Substitutions in an antibody Fv modelled against a DUF4258 domain-containing protein

The surface that the antibody covers is a mostly helical, tyrosine-rich patch, bordered by loops, on a DUF4258 domain-containing protein from Lachnospiraceae. All structures and binding outcomes described here come from computational prediction, and none has been measured in an assay.

Target sequence: MVNVTKHAYKRMKERCGYSKSTCQRMAEKAFAEGVSHADVSGRLDKYFYQLYCYDYSANNLRIYGEFVYVFSDHNLVTVMLLPNDLKNSVKKTMNIKRKVST

Starting design: VH: QVQLQESGPGLVKPSETLSLTCTVSGGSVRSGSRSWIRQPPGKGLEWIGYIFNTGKAYYNPSLKSRVTISVDTAKNQFSLNLNSVTAADTAVYYCARGSTERIGEDGSVQVMDVWGQGTPVTVSS VL: DIVMTQSPLSLPVTPGEPASMSCRSSQSLVNDFGLTILDWYLQKPGQSPQLLIYLASRRFSGVSDRFSGSGSGTNFTLKISRVEAEDVGVYYCMQKVDIEITFGPGTKVDIK

Modelled complex:
Amino acid sequence: MVNVTKHAYKRMKERCGYSKSTCQRMAEKAFAEGVSHADVSGRLDKYFYQLYCYDYSANNLRIYGEFVYVFSDHNLVTVMLLPNDLKNSVKKTMNIKRKVST
Amino acid sequence: QVQLQESGPGLVKPSETLSLTCTVSGGSVRSGSRSWIRQPPGKGLEWIGYIFNTGKAYYNPSLKSRVTISVDTAKNQFSLNLNSVTAADTAVYYCARGSTERIGEDGSVQVMDVWGQGTPVTVSS
Amino acid sequence: DIVMTQSPLSLPVTPGEPASMSCRSSQSLVNDFGLTILDWYLQKPGQSPQLLIYLASRRFSGVSDRFSGSGSGTNFTLKISRVEAEDVGVYYCMQKVDIEITFGPGTKVDIK
């Protein structure tokens, strides 16, 4: 379903320590289940705003686990580490998102 | 090569809604960011609002209760609605679009490099 | 709310001479990624604003190398190494470090 680019695969190995098969599986989960721009408020909204202002080649950012997945449509372009001080905000947002969707 | 053109009425009565449209040519309305800025006569520039390709919009707090920005991809346009106008809303209205400038291997920034010509709007009885 | 100020508000210039103007912010314009989010625009008489400088010091594509930007934190400077007649207009600084975008009041550059 999602395409993991050569650059994104390199970044996932370097930054996440993932094997090739893990990269594809995690990209699929992030695309399907990750926190998106529409899901966020407060501090996460500011974070997404700054990311979209600085990486406009991306049009579909997802936070899943401890990483930010940068998609252009269905193509994973790169991944970044989620700042530690946002992890709790992401957990809260994910809990809300799961309650609404279930 | 991307060009923007504002359109809409030049005269609006107090308490009515100001509606403006920005038509994008030489590129897609889905590309870049989409902004509205205004300039009252003899004064500086004032940001009105911004809409991302994600559908998320942000507005100047002083206008937030009265303003809506929207996108019509079928017409390759984005629009401004400003409700309950007064004489203080008299200005030249600009639409603007950003492009991406690379600043590293994974990083880039958006800059507002394409502006429309501006359309004057007078709010008067 | 970030307040932007510019000085001077009016700057008479002589063609061939250098010119300098400043912009100040009430808060740091360095964002969470370490970038200084300060852009400079020129609005020539009867025209729309045009981008000159972004990230405080980077010239936008096609902008003459006579223009240079500098500064960090809260103090910024735009310089023109040799003024030309077409440089006349109002120069605005703009911040977008957070969600709210704010312009400075402008420096009006005119020929003496």

Numbering runs sequentially along each chain and follows no antibody scheme. Antibody residues carry the prefix VH or VL, and residues without one belong to the target. In the starting model, CDR-H2 lies against target H37, D45, Y49, Y52 and C53, while CDR-H3 reaches Y54, Y56 and R11. On the light-chain side, CDR-L1 covers target Q50, L51 and Y54, and CDR-L3 meets K46 and Y49. Each trial is made on, and compared with, the best design so far, called the template.

Trial 1 introduces VH S108→W in CDR-H3. The serine hydrogen-bonds to the backbone of target Y54 through both its main chain and its hydroxyl. The variant is expected to bind about as well as the template, and the substitution is not kept. The tryptophan cannot be placed reliably, so it is unclear whether anything replaces the hydroxyl's bond.

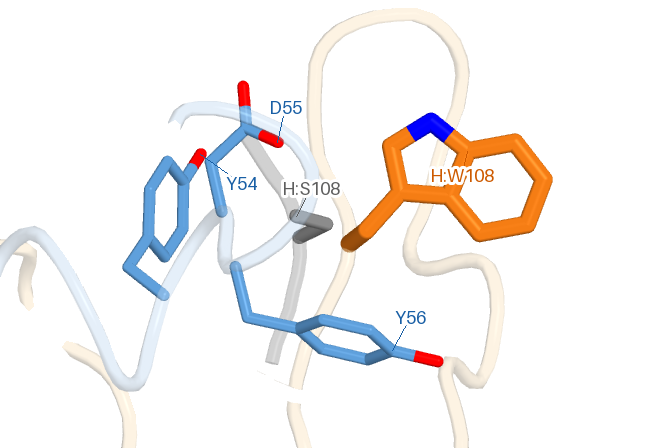
VH S108→W beside target Y54, D55 and Y56, with the old side chain in gray, the new one in orange and target residues in blue. Throughout, dashed lines are the polar contacts of just the one model drawn; a bond that most other predictions lack is treated as absent in the text.

Trial 2 makes VH R34→M in CDR-H1, where the arginine has no consistent contact with the target. Predicted binding is essentially unchanged, and the arginine stays. The model leaves the methionine's position uncertain, but the result would fit a side chain that contributes little to the interface.

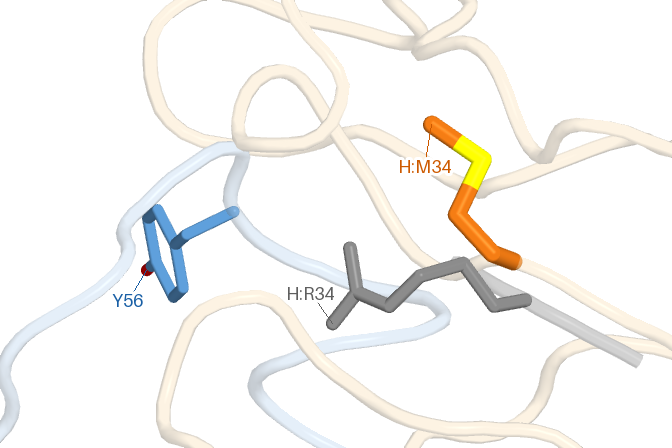
VH R34→M shown with target Y56.

In trial 3, VH S108→Y replaces the serine that bonds to the backbone of target Y54. The result is expected to be neither a stronger nor a weaker binder, so the template stands. The tyrosine keeps the main-chain hydrogen bond but lacks the one made by the serine side chain. Nearby, VH I103 now packs against target Y54 and VH V109 pairs with its backbone. The loop seems able to exchange one set of contacts for another of similar value.

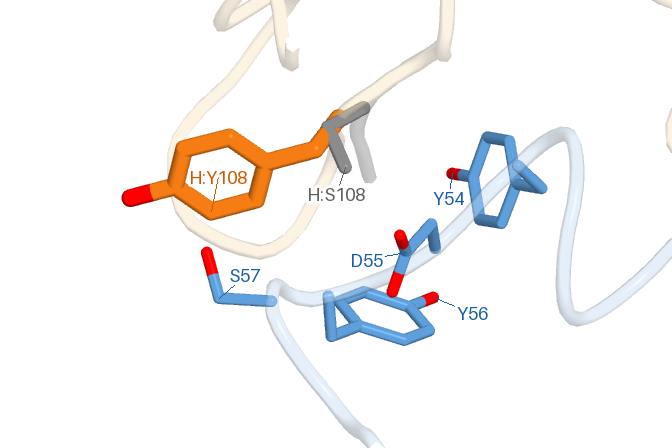
VH S108→Y near target Y54, D55, Y56 and S57.

Trial 4 tests VH N53→D in CDR-H2, where the asparagine rests against target N59. No appreciable change in binding is expected, and the substitution is dropped. Aspartate has nearly the same shape as asparagine and adds a negative charge. Its placement is too uncertain to show what that charge faces.

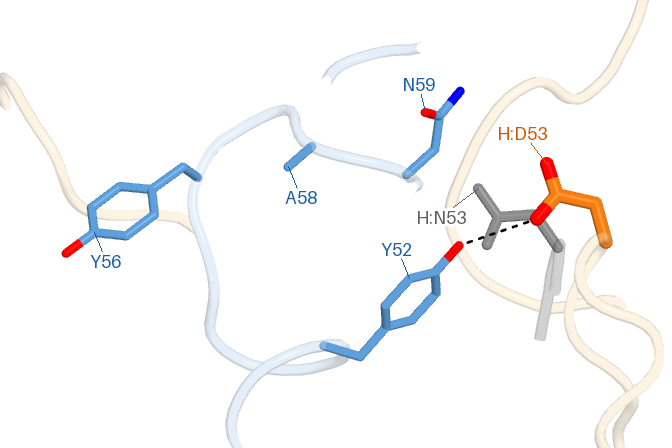
VH N53→D with target Y52, Y56, A58 and N59.

Trial 5 moves to CDR-L1 with VL D32→I. The aspartate packs against target Q50. This variant is expected to be a stronger binder, and it becomes the template. The isoleucine contacts target Y47 as well as Q50, and its backbone forms a hydrogen bond to Q50. A branched hydrocarbon side chain probably suits this part of the helix because it can lie against the tyrosine without the cost of stripping water from a carboxylate.

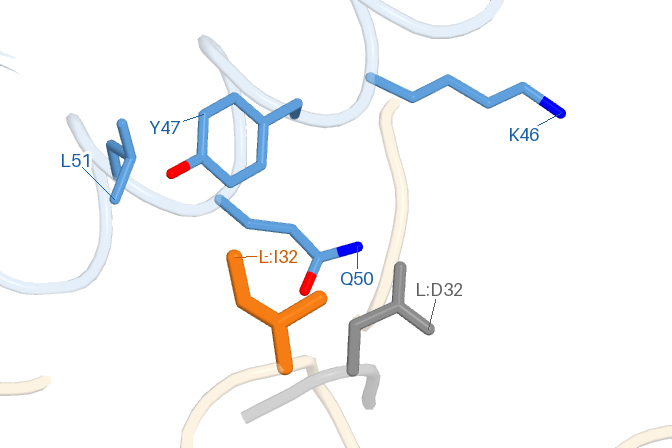
VL D32→I among target K46, Y47, Q50 and L51.

Trial 6 makes VH F52→L in CDR-H2. In the template, the phenylalanine sits against target Y49, Y52 and C53. A weaker binder is expected, and the phenylalanine is retained. The model finds no dependable position for the leucine. Although also hydrophobic, leucine is smaller and lacks a flat ring, so it may fit poorly among the target tyrosines.

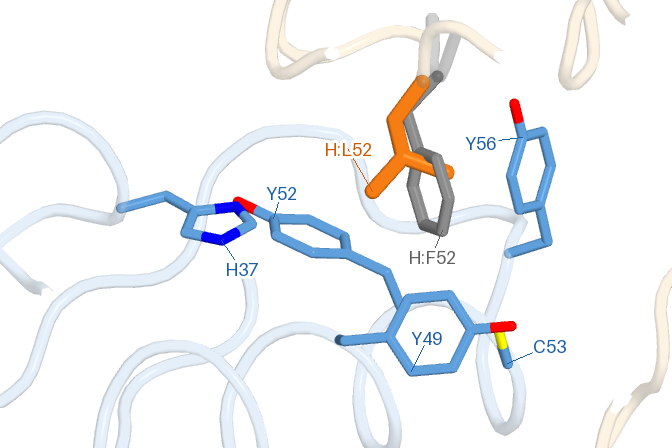
VH F52→L with target H37, Y49, Y52, C53 and Y56.

Trial 7 places VH G107→Y in CDR-H3, at a glycine that only grazes target Y54. The variant is expected to be an equivalent binder and is not carried forward. The new ring packs against target Y54, but VH S108 loses its side-chain hydrogen bond to that residue's backbone. The gain and the loss may cancel.

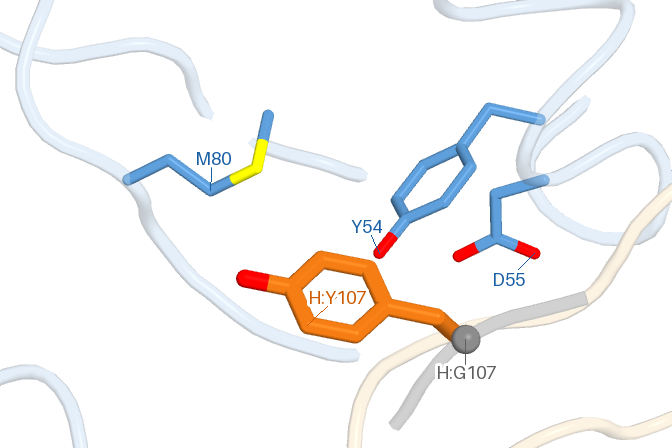
VH G107→Y near target Y54, D55 and M80.

Trial 8 applies VH S108→Y again, now on the template containing VL I32, in which the serine still bonds to the backbone of target Y54. Expected binding stays level, and the serine remains. The tyrosine preserves the main-chain bond and packs against target Y56, while VH Q110 gains a backbone hydrogen bond with target C53. The main-chain pairing survives in both tyrosine variants, which may explain why the position tolerates so different a side chain.

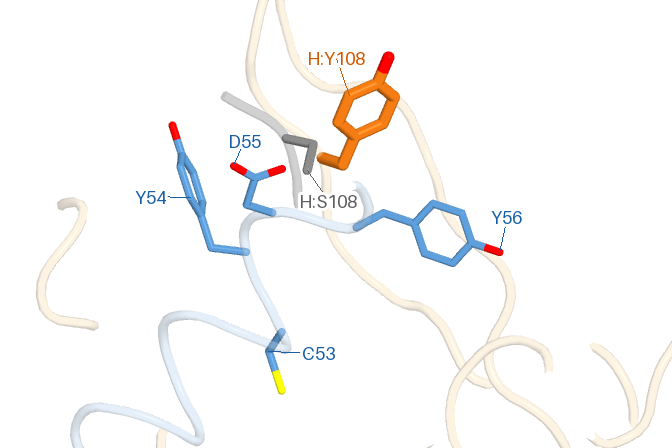
VH S108→Y beside target C53, Y54, D55 and Y56.

In trial 9, VH G107→I replaces the glycine that lightly brushes target Y54. The variant is expected to bind much as the template does and is set aside. The isoleucine packs against target Y54, VH E105 and VH D106 gain salt bridges to target R11 and R15 respectively, and VH Q110 pairs with the backbone of target C53. Meanwhile, VH G32 loses its backbone hydrogen bond to target Y56, and VH F52 loses contact with target C53. As with tyrosine at this position, added packing comes with losses elsewhere. The new salt bridges may also be worth little if they remain exposed to water.

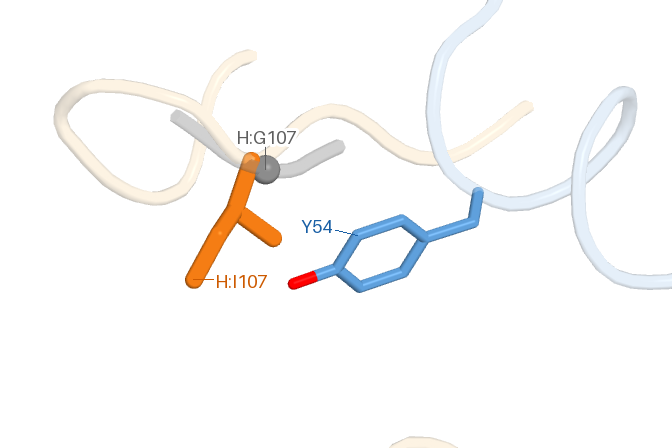
VH G107→I next to target Y54.

Trial 10 tests VH K56→R in CDR-H2. The lysine packs against target H37 and forms a salt bridge with target D45. Neither stronger nor weaker binding is expected, so the lysine stays. Arginine keeps both interactions and adds a hydrogen bond to the backbone of target H37, and VH E105 comes to rest on target H7. However, VH T54 loses its hydrogen bond to target H37, and VL I99 no longer packs against target D45. Either long, positively charged side chain appears able to serve here.

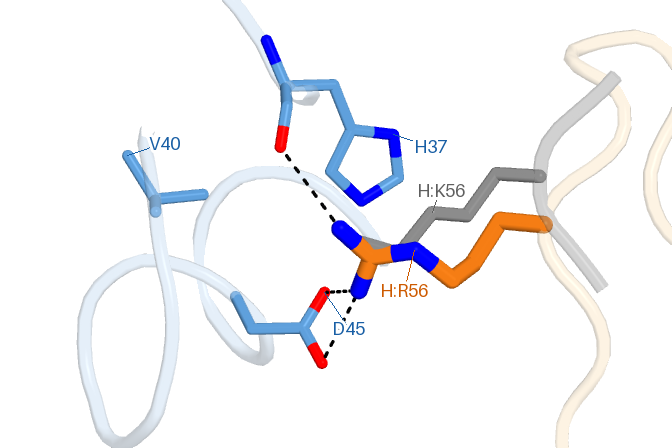
VH K56→R with target H37, V40 and D45.

Trial 11 introduces VH S33→F in CDR-H1, where the serine's backbone hydrogen-bonds to target Y56. The design is expected to be a stronger binder and takes over as the template, with VL I32 retained. In this model the phenylalanine makes no consistent contact with the target. VH F52 also loses its contact with target C53, and VL D98 loses its backbone hydrogen bond to target Y49. These contacts do not explain the gain, although an effect on the shape of the loop is possible.

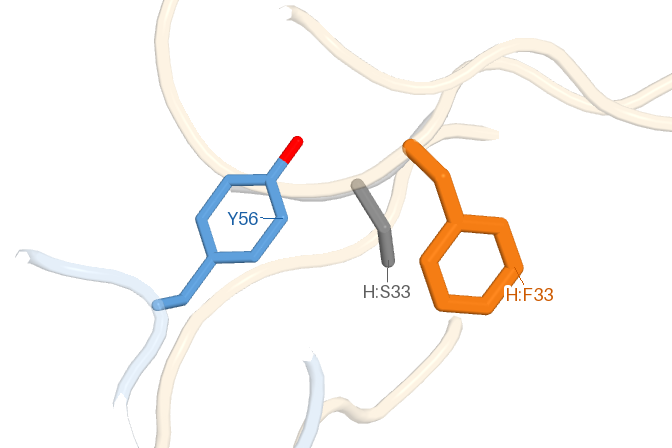
VH S33→F shown with target Y56.

Trial 12 makes VH N53→Q, at an asparagine that now has only a glancing contact with target N59. The variant is expected to be a comparable binder, and the template is unchanged. The longer glutamine reaches the backbone of target A58 and hydrogen-bonds to it. Such a bond may do little more than replace those that both groups would otherwise make with water.

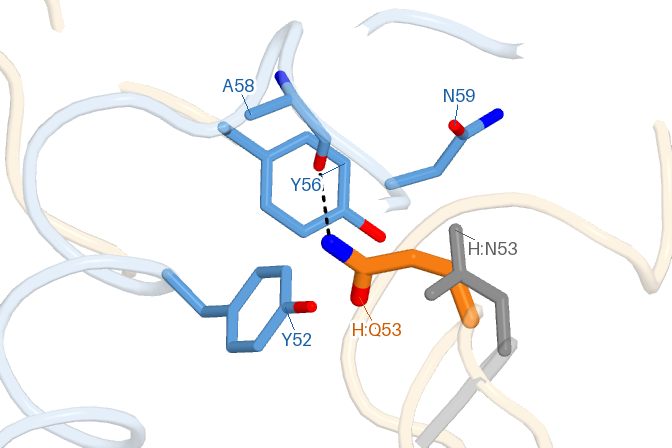
VH N53→Q near target Y52, Y56, A58 and N59.

Trial 13 applies VH F52→L to the template containing VH F33, in which VH F52 packs against target H37, Y49 and Y52. This variant is expected to be a far weaker binder and is discarded. The leucine only skims target H37 and Y52 and no longer reaches Y49. Its neighbours also loosen: VH T54 loses its hydrogen bond and packing with target H37, and VH K56 loses its bond to the backbone of that histidine. VL D98 regains its backbone bond to target Y49, evidently without compensating. Taken with trial 6, this suggests that the ring both fills an aromatic site and holds the rest of CDR-H2 against the target.

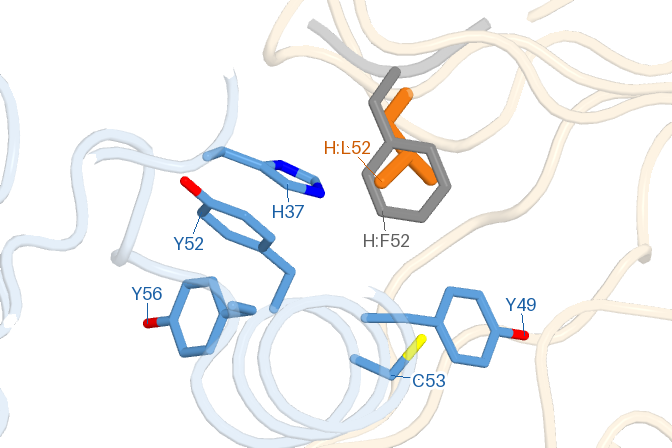
VH F52→L among target H37, Y49, Y52, C53 and Y56.

Trial 14 tests VL N31→Y in CDR-L1, where the asparagine makes slight contact with target Q50. A much weaker binder is expected, so the asparagine is kept. The tyrosine does pack against target Q50, and VH Q110 gains a backbone bond with target C53. However, VL I32 loses its backbone hydrogen bond to target Q50, VL D98 stops packing against target K46, and VH S108 loses its side-chain bond to the backbone of target Y54. The bulky ring probably makes its own contact by displacing the surrounding loops.

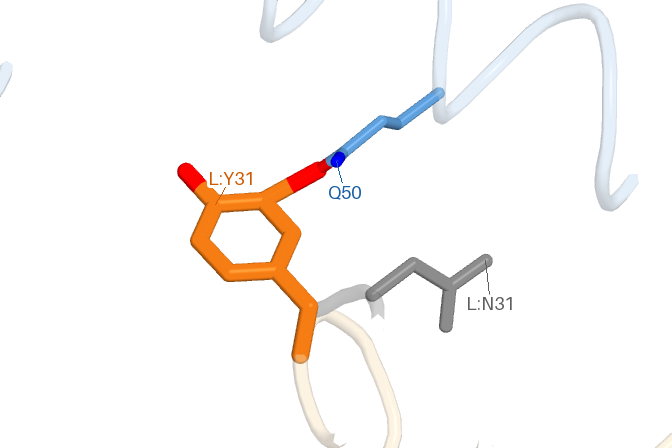
VL N31→Y beside target Q50.

In trial 15, VH N53→L replaces the asparagine that just reaches target N59. The variant is expected to be a stronger binder and becomes the template. The leucine packs against target Y52 and VH F52 recovers its contact with target C53, although VH Y50 loses contact with target Y49. Aspartate and glutamine made no clear difference at this position on earlier templates, so the benefit probably comes from placing a nonpolar side chain against the target tyrosine.

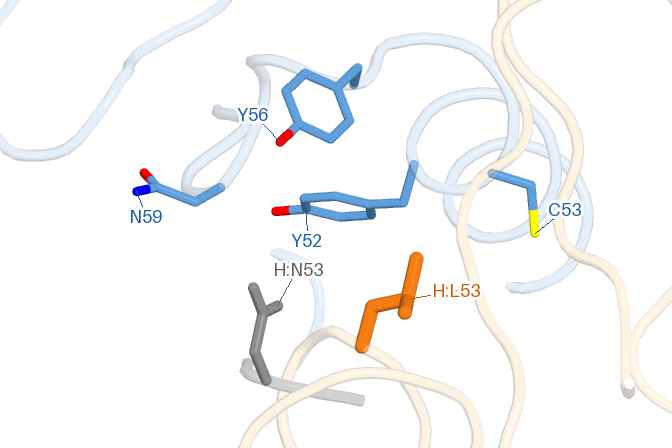
VH N53→L with target Y52, C53, Y56 and N59.

The best design overall carries VL D32→I + VH S33→F + VH N53→L. It is expected to be a far stronger binder than the starting design, and its interface is predicted with moderate confidence. In this model VH F33 packs against target Y49 and C53, next to VH F52. That offers a possible reason for its benefit, although the contact was not evident when the substitution was introduced.

Final design: VH: QVQLQESGPGLVKPSETLSLTCTVSGGSVRSGFRSWIRQPPGKGLEWIGYIFLTGKAYYNPSLKSRVTISVDTAKNQFSLNLNSVTAADTAVYYCARGSTERIGEDGSVQVMDVWGQGTPVTVSS VL: DIVMTQSPLSLPVTPGEPASMSCRSSQSLVNIFGLTILDWYLQKPGQSPQLLIYLASRRFSGVSDRFSGSGSGTNFTLKISRVEAEDVGVYYCMQKVDIEITFGPGTKVDIK

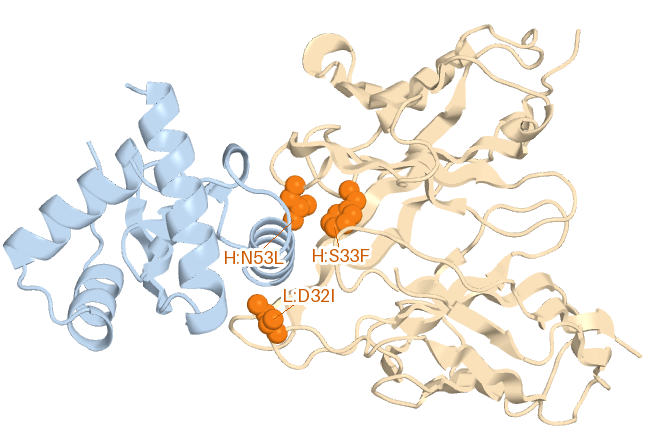
The whole final complex, with the target in pale blue, the antibody in pale orange and the side chains that differ from the starting design as orange spheres.

For this target, the predictions favor nonpolar side chains along the tyrosine-rich helix. The site formed by target H37, Y49, Y52 and C53 is best served by an aromatic ring at VH 52, accompanied by phenylalanine at VH 33 and an aliphatic side chain such as leucine at VH 53. Beside target Y47 and Q50, isoleucine at VL 32 is preferred to aspartate. Polar contacts border this core. Either lysine or arginine at VH 56 pairs with target D45, VH T54 and VH Y58 hydrogen-bond to target H37, and the main chain of VH 108 pairs with that of target Y54. VL F33 and VL L35 cover target Y54, and VL I99 covers target K46 and Y49. The threonine, the tyrosine and these light-chain residues were never varied, so their roles rest on the modelled contacts alone.

The predictions argue against replacing the ring at VH 52 with leucine, and against a bulky tyrosine at VL 31, where the smaller asparagine leaves its neighbours' contacts intact. Larger side chains at VH 107 and VH 108 and the polar alternatives tried at VH 53 bring no expected gain. A new contact is worth having only when weighed against the ones it displaces.